User: My target is a tail fiber protein: MATKAQLAEALNAGTITHSRYRVTLQQFVGMAVGNAKFTPISSPEKFPVKSSQPKFSVVCQGEEITALWEYDNMYFECSDGVLAYHVEGEHLF

The starting design is this antibody Fv: VH: QVQLVQSGAEVKKPGASVKVSCKASGYTFTSYNMHWVRQAPGQGLEWMGRIYPKYGYTKYAPRLQDRVTMTRDTSTSTVYMELSSLRSEDTAVYYCARQDPDTPGSLDYWGQGTTVTVSS VL: DVVMTQSPLSLPVTLGQPASISCKSSQSLLFGEDVSLLNWFQQRPGQSPRRLIYEASIRSSGVPDRFSGSGSGTDFTLKISRVEAEDVGVYYCMQSLQLPPTFGQGTRLEIK

Predicted complex (target, then binder):
Amino acid sequence: MATKAQLAEALNAGTITHSRYRVTLQQFVGMAVGNAKFTPISSPEKFPVKSSQPKFSVVCQGEEITALWEYDNMYFECSDGVLAYHVEGEHLF
Amino acid sequence: QVQLVQSGAEVKKPGASVKVSCKASGYTFTSYNMHWVRQAPGQGLEWMGRIYPKYGYTKYAPRLQDRVTMTRDTSTSTVYMELSSLRSEDTAVYYCARQDPDTPGSLDYWGQGTTVTVSS
Amino acid sequence: DVVMTQSPLSLPVTLGQPASISCKSSQSLLFGEDVSLLNWFQQRPGQSPRRLIYEASIRSSGVPDRFSGSGSGTDFTLKISRVEAEDVGVYYCMQSLQLPPTFGQGTRLEIK
């Protein structure tokens, strides 16, 4: 299972893919947010469980990681905790 | 059970405005984009725009952008579509439709439709 | 805009016989390697549209298995294996890959 450091490196390298569509995470986000920019933010202690947004999976170095995208924020459930990003750009869909 | 219940039929004169409501129940209202699609008599379907109810963010069809406004009231789980400067060609059935969260851009539940007639 | 073209526009069918409706897009609807973002809707007389198929081939919940979707990229087909009286209506394809989402012109299915 990927650590926060491994996920952050893969995100910067553009090598994270959506498990279902097998597009890059940037391509997936681009369906909804034009010119998306990911900015690290303070991570919650635990992965958000009460969000009404559906969870999805990404692949990092062959390992599946649960992700949640709640409009402006994206959270990843890594082996050593939660990694969180703010997602900014033009909302398309 | 998901339901989208729209306001009743409207008859308007050219140049007026119309505001159609769509009340959602059976799911978490703020979490799903709501789209508006219209259908002129005997014609196909035309996408008008969508709103994300949590924050009120909108996207409109470029053809309608200068005349359409979409809003929501989260306390009543209701979205609104307002079309101004009405013309006879705006005569149509107007539908709200919920975006399916499990697949990009698809519309899984539709309201019953609201007939808007624009005549002099 | 992505242009969606349906054929035929009118489809008279004998009860119990198969029906086939074609939808072609002016651009590829592929999202990633294998998934085409193509939807099929049924509109019965006097009713709202109802989604039948999404992602080209996945049947929506509650849709009978006599409805099936196939195709990829730009060419798509909706099939009804055995037409029933309740299948009368207009069928629309819709692409959901790009803004604005766009619909085909519709195919009117009638019992002859």

How does it sit on the target?

Advisor: With each chain numbered sequentially, light-chain Glu33 and Asp34 form salt bridges with target Arg22, and light-chain Glu55 pairs with target Arg20. Light-chain Phe31 lies against a hydrophobic patch of target Tyr21, Val23, Phe28 and Met31. The heavy chain covers target Ser52 to Pro54, Glu70 and Tyr71, and both chains surround target Phe93. All structures and binding effects here are calculated, and would need confirming by experiment.

User: What does light-chain E33R+S96D+L97F do?

Advisor: It underperforms the start by a wide margin in silico. The model cannot place this design reliably, so its contacts are unknown. Arginine replaces a partner of target Arg22 with a like charge, making repulsion plausible. However, the new aspartate near target Met31 and Phe93, or the bulkier replacement for the leucine on Met31, could also be responsible.

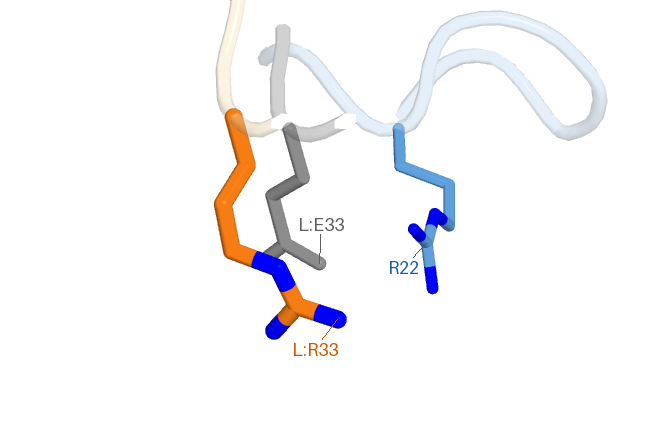
Light-chain E33R beside target Arg22, with the old side chain gray, the new one orange and the target blue. Throughout, dashed lines are the polar contacts of just the one model drawn; the discussion ignores those that don't recur across predictions.

User: What about heavy-chain Y32F+G105H with light-chain E33D?

Advisor: The calculation favors this design, so it becomes the template, the basis for further substitutions. Neither heavy-chain position had a steady contact before. Now Phe32 rests on target Ser52, while His105 lies against target Met31 and Phe93 and hydrogen bonds to the Met31 backbone. The shorter light-chain Asp33 keeps the salt bridge to target Arg22 and also packs against it. Any of the three may contribute.

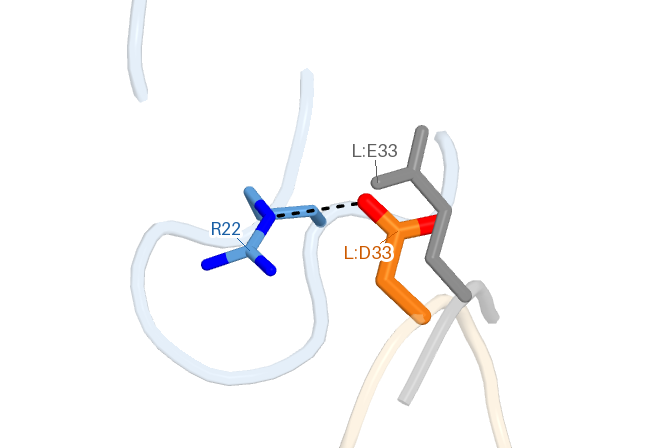
Light-chain E33D beside target Arg22.

User: And heavy-chain Y52Q alone?

Advisor: It outperforms the template in silico and is carried forward. The tyrosine lay against target Tyr71 and His91, whereas glutamine finds no lasting partner, and heavy-chain Tyr55 loses its hydrogen bond to target Asp72. These losses do not explain the improvement.

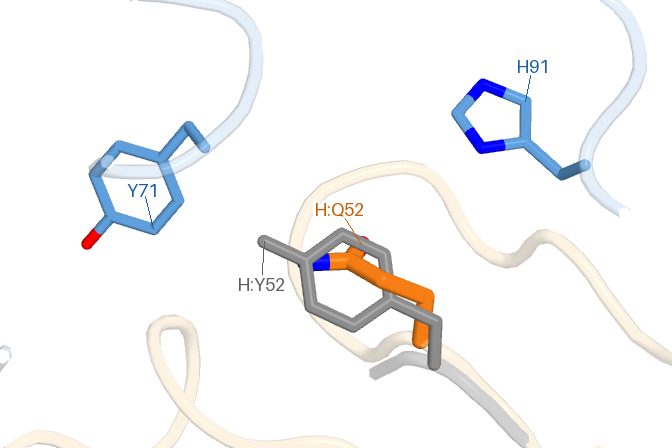
Heavy-chain Y52Q with target Tyr71 and His91.

User: How does heavy-chain Q52Y+P101G with light-chain D33E fare?

Advisor: By the model, it is far less likely to bind. The restored tyrosine meets target Tyr71, and the restored glutamate keeps the salt bridge to target Arg22 but not the packing. Glycine only grazes target Pro54, where the proline ring used to rest. Heavy-chain Thr30 and Ser31 also lose hydrogen bonds to target Tyr71. A looser CDR-H3 loop may add to the cost of undoing Y52Q.

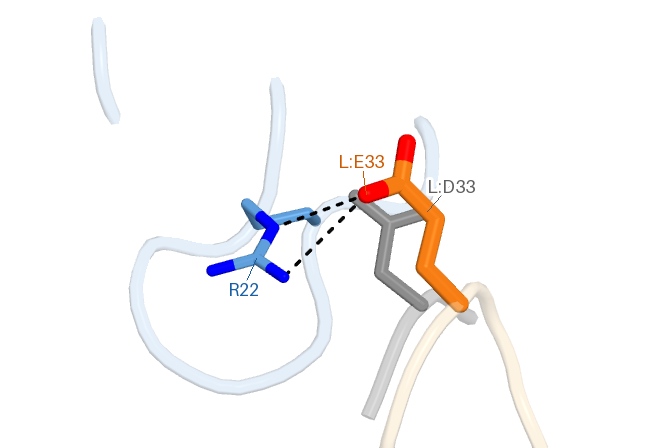
Light-chain D33E beside target Arg22.

User: What happens with heavy-chain S31I+Q52Y and light-chain G32M?

Advisor: The calculation strongly disfavors it, and no dependable binding arrangement emerges. Isoleucine lacks the hydroxyl that heavy-chain Ser31 offered target Ser52 and Tyr71, and methionine adds bulk where glycine skimmed target Tyr21 and Val23. Either may hurt, as may the returning tyrosine.

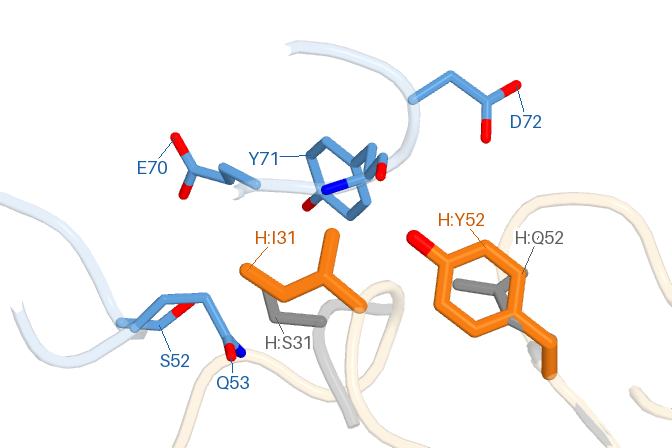
Heavy-chain S31I+Q52Y laid onto the template's pose, with target Ser52, Gln53, Glu70, Tyr71 and Asp72.

User: And heavy-chain S31Q+D102G with light-chain L99W?

Advisor: This design is more likely to bind, by the model, and becomes the template. Heavy-chain Gln31 gives up serine's hydrogen bond to target Tyr71, keeps those to Ser52 and Gln53, and adds bonds to Glu70 and the Ser52 backbone. A longer side chain that both donates and accepts hydrogen bonds seems to suit this polar patch. Heavy-chain Gly102 largely loses aspartate's contact with target Pro54, while the tryptophan takes over leucine's place on target Phe93. Their individual effects are not separated.

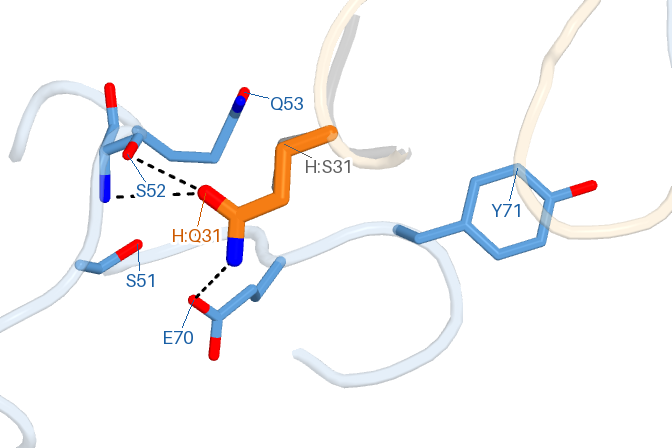
Heavy-chain S31Q among target Ser51, Ser52, Gln53, Glu70 and Tyr71.

User: What comes of heavy-chain Y55D+G102V with light-chain G32S?

Advisor: It underperforms badly in silico. Valine and serine both gain hydrogen bonds with target Tyr21, which the glycines hardly reached, but light-chain Asp33 loses its backbone bond to that residue. Heavy-chain Asp55 also abandons the tyrosine's contact with target Asp72, and placing one acid near another may be costly.

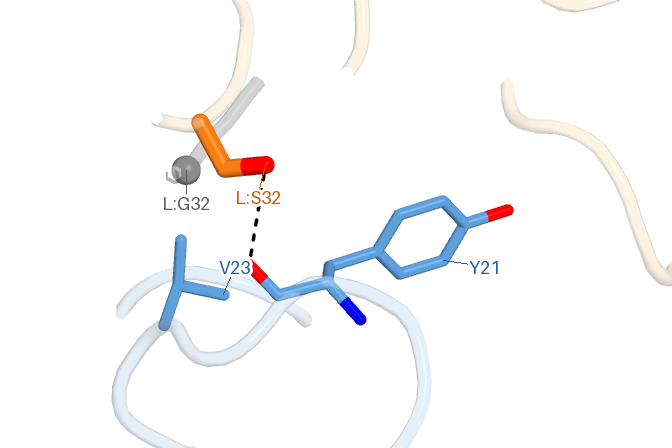
Light-chain G32S with target Tyr21 and Val23.

User: How about heavy-chain P104V with light-chain D34T+Q98P?

Advisor: It is heavily disfavored by the calculation. Valine keeps proline's contact with target Tyr21 and reaches Met31, but heavy-chain His105 loses its bond to the Met31 backbone. Threonine trades the salt bridge with target Arg22 for packing and a bond to the Tyr21 backbone, and light-chain Pro98 loses a marginal contact with target Phe93. The missing charge pair is one plausible cause.

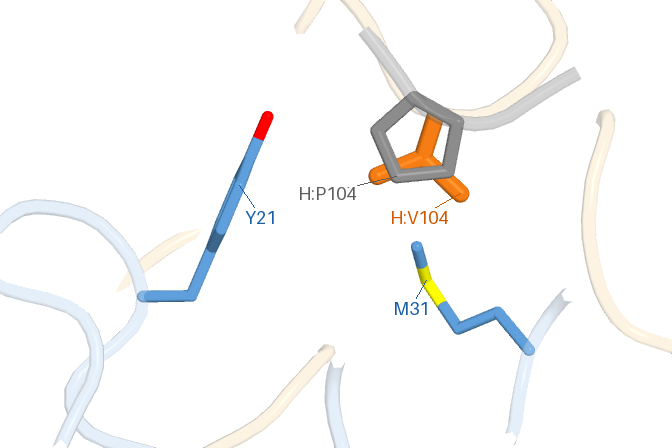
Heavy-chain P104V with target Tyr21 and Met31.

User: And heavy-chain K59V+H105G with light-chain P101V?

Advisor: The model rates it less likely to bind. Heavy-chain Val59 meets target Leu92, where lysine only brushed Phe93, and the light-chain valine stays on Phe93 as proline did. Glycine, however, gives up histidine's packing and its hydrogen bonds to the backbones of target Met31 and Phe93, which looks like the main loss.

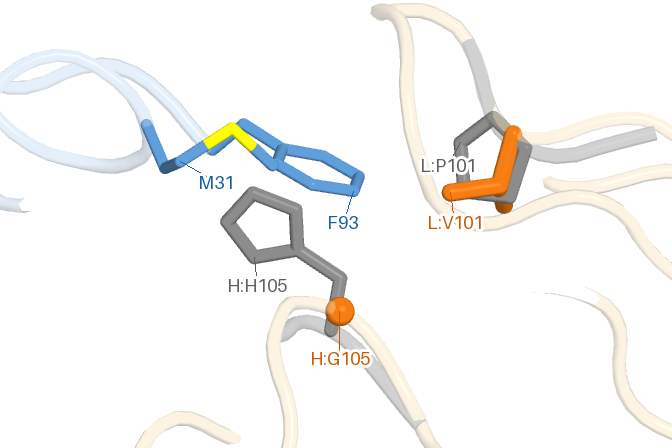
Heavy-chain H105G and light-chain P101V with target Met31 and Phe93.

User: What does heavy-chain F32L+Y55V with light-chain E55D give?

Advisor: In silico, it falls far below the template. The shorter light-chain acid preserves the contacts with target Arg20 and Tyr21. On the heavy chain, Leu32 touches target Gln53 instead of Ser52, and Val55 loses the contact with target Asp72. Removing the aromatic rings may matter most, though the shortened acid cannot be cleared.

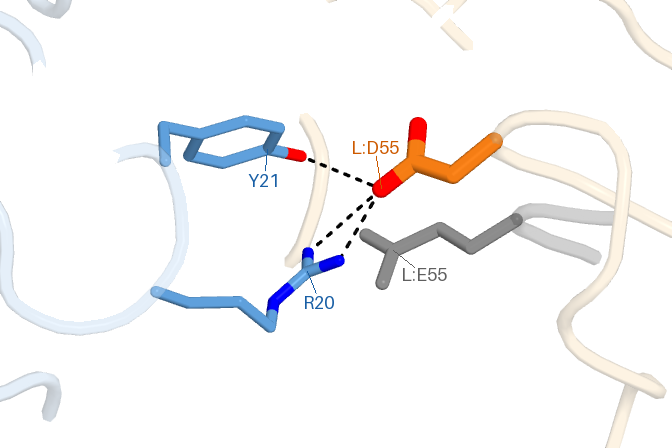
Light-chain E55D with target Arg20 and Tyr21.

User: What about heavy-chain H105G by itself?

Advisor: The calculation disfavors it. Histidine's hold on target Met31 and Phe93 shrinks to a faint touch on Phe93, and light-chain Trp99 also comes off that ring. This isolates the value of the histidine, probably because its ring can pack and hydrogen bond at once.

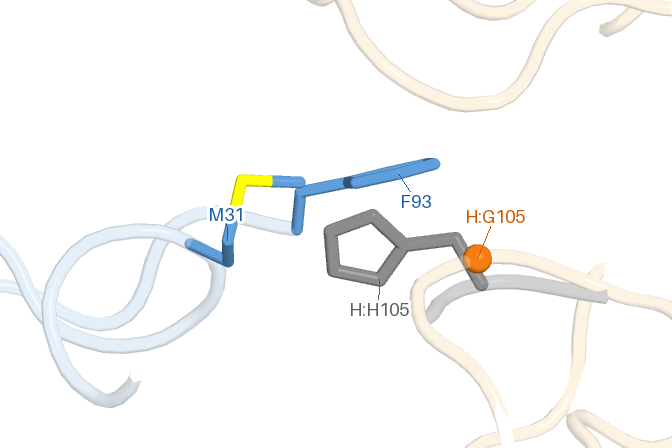
Heavy-chain H105G with target Met31 and Phe93.

User: And heavy-chain P104Y?

Advisor: Binding becomes much less likely, by the model. Proline sat on target Tyr21, whereas tyrosine lies against target Met31 and Ala32 and bonds to the Phe28 and Ala32 backbones. Meanwhile, heavy-chain His105 loses its bond to the target Phe93 backbone, and light-chain Asp33 its bond to target Tyr21. The large ring apparently gains contacts at the expense of more useful ones.

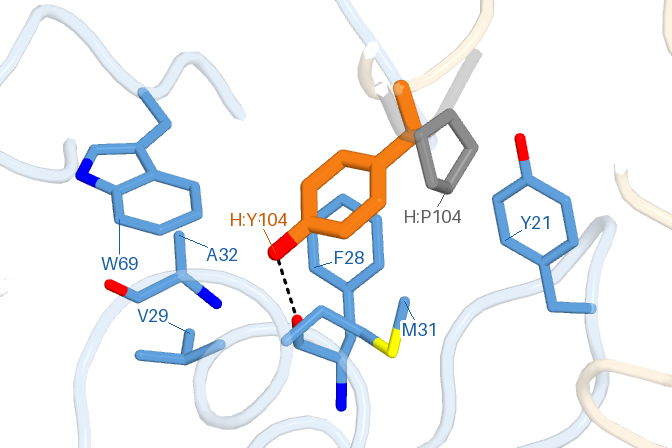
Heavy-chain P104Y among target Tyr21, Phe28, Val29, Met31, Ala32 and Trp69.

User: How does heavy-chain F32H+H105G with light-chain P101R do?

Advisor: It greatly underperforms in silico. Heavy-chain His32 swaps packing on target Ser52 for a hydrogen bond to Gln53, and neither glycine nor arginine keeps the contact with target Phe93. The drop exceeds that of H105G alone, suggesting a further penalty, perhaps from putting a charge beside that hydrophobic ring.

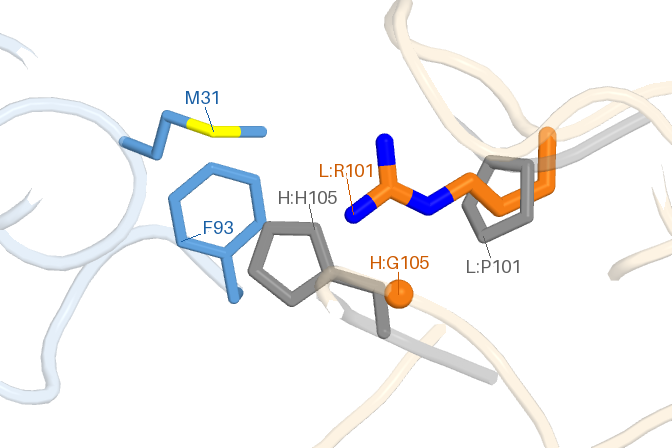
Heavy-chain H105G and light-chain P101R with target Met31 and Phe93.

User: What happens with light-chain V35Y+I58D+P101I?

Advisor: This design is disfavored by the calculation. Tyrosine covers target Arg20 and Tyr21 as valine did, and aspartate turns a glancing contact with Arg20 into a salt bridge. But light-chain Ile101 leaves target Phe93, and heavy-chain Arg50 loses its bond to the target Leu92 backbone. Those losses may outweigh the added charge pair.

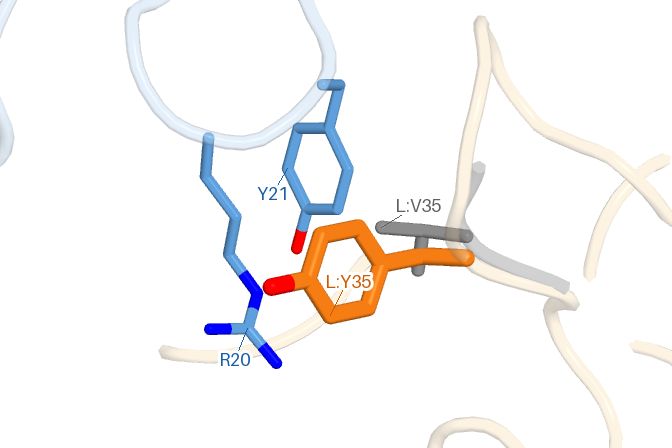
Light-chain V35Y with target Arg20 and Tyr21.

User: And heavy-chain P101N?

Advisor: It underperforms the template in silico. Asparagine retains the packing on target Gln53 and Pro54 and adds a hydrogen bond to Gln53, while heavy-chain Thr28 loses its bond to target Ser52. The contacts give no clear explanation, though proline's rigidity may help shape the loop.

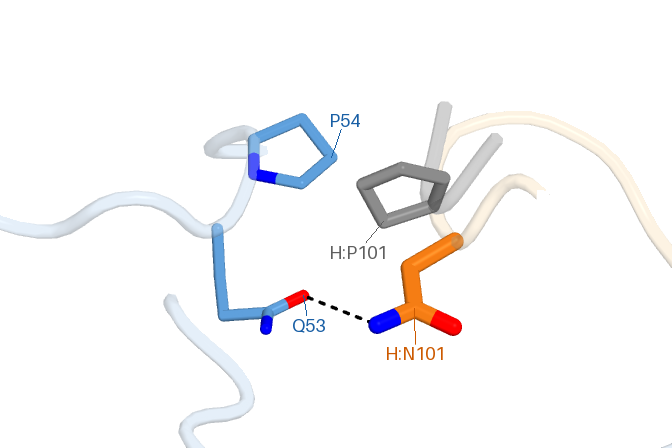
Heavy-chain P101N with target Gln53 and Pro54.

User: What about heavy-chain Y57L+G102A with light-chain F31D?

Advisor: The model makes it far less likely to bind, and the antibody docks differently. Heavy-chain Leu57 meets target Phe28, Met31, Ala32 and Trp69, whereas the tyrosine lay on His91, and alanine lacks even glycine's faint contacts. Light-chain Asp31 loses the whole hydrophobic patch that phenylalanine covered. A charge suits that surface poorly, which may drive the rearrangement.

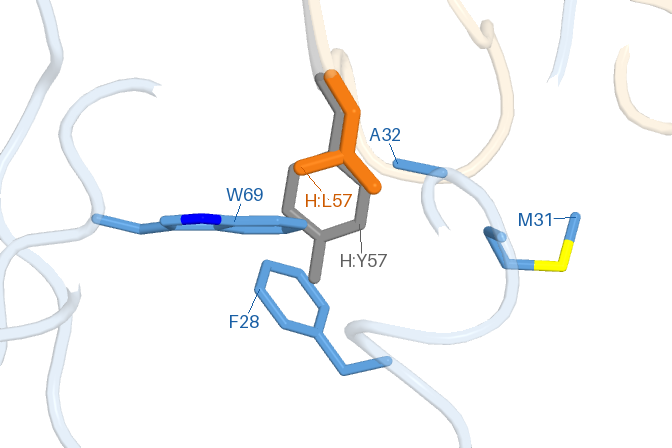
Heavy-chain Y57L with target Phe28, Met31, Ala32 and Trp69, the old binder laid onto the new pose.

User: Which design comes out best overall?

Advisor: The one carrying heavy-chain S31Q+Y32F+Y52Q+D102G+G105H and light-chain E33D+L99W. It far outperforms the start in silico, and its interface is predicted with confidence.

Its sequence is: VH: QVQLVQSGAEVKKPGASVKVSCKASGYTFTQFNMHWVRQAPGQGLEWMGRIQPKYGYTKYAPRLQDRVTMTRDTSTSTVYMELSSLRSEDTAVYYCARQDPGTPHSLDYWGQGTTVTVSS VL: DVVMTQSPLSLPVTLGQPASISCKSSQSLLFGDDVSLLNWFQQRPGQSPRRLIYEASIRSSGVPDRFSGSGSGTDFTLKISRVEAEDVGVYYCMQSLQWPPTFGQGTRLEIK

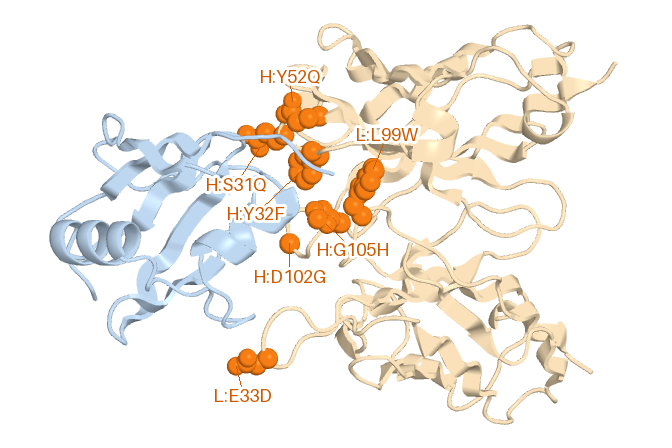
The whole final complex, with the target pale blue, the binder pale orange and side chains that differ from the start as orange spheres.

User: What does this target want from a binder?

Advisor: The predictions favor acids facing its arginines, with light-chain Asp33 and Asp34 at target Arg22 and light-chain Glu55 at target Arg20. The neighboring hydrophobic surface is best served by aromatic light-chain Phe31, with compact heavy-chain Pro104 on target Tyr21.

Around target Phe93, they favor an enclosure of heavy-chain Trp47 and Arg50 and light-chain Trp99 and Pro101, with heavy-chain His105 bridging to target Met31. The target's Ser52 to Pro54 loop is met by hydrogen-bonding heavy-chain Gln31, which also reaches target Glu70, and by the rings of heavy-chain Phe32 and Pro101. Single substitutions support heavy-chain Gln52, Pro101, Pro104 and His105, while the other preferences rest on combined changes or modelled contacts.

The calculations argue against replacing those CDR-H3 prolines or removing the histidine and, less directly, against losing the acids at target Arg22 or putting charges at light-chain positions 31 and 101. Added contacts alone are a poor guide, since several disfavored designs gain new ones while disturbing those already in place.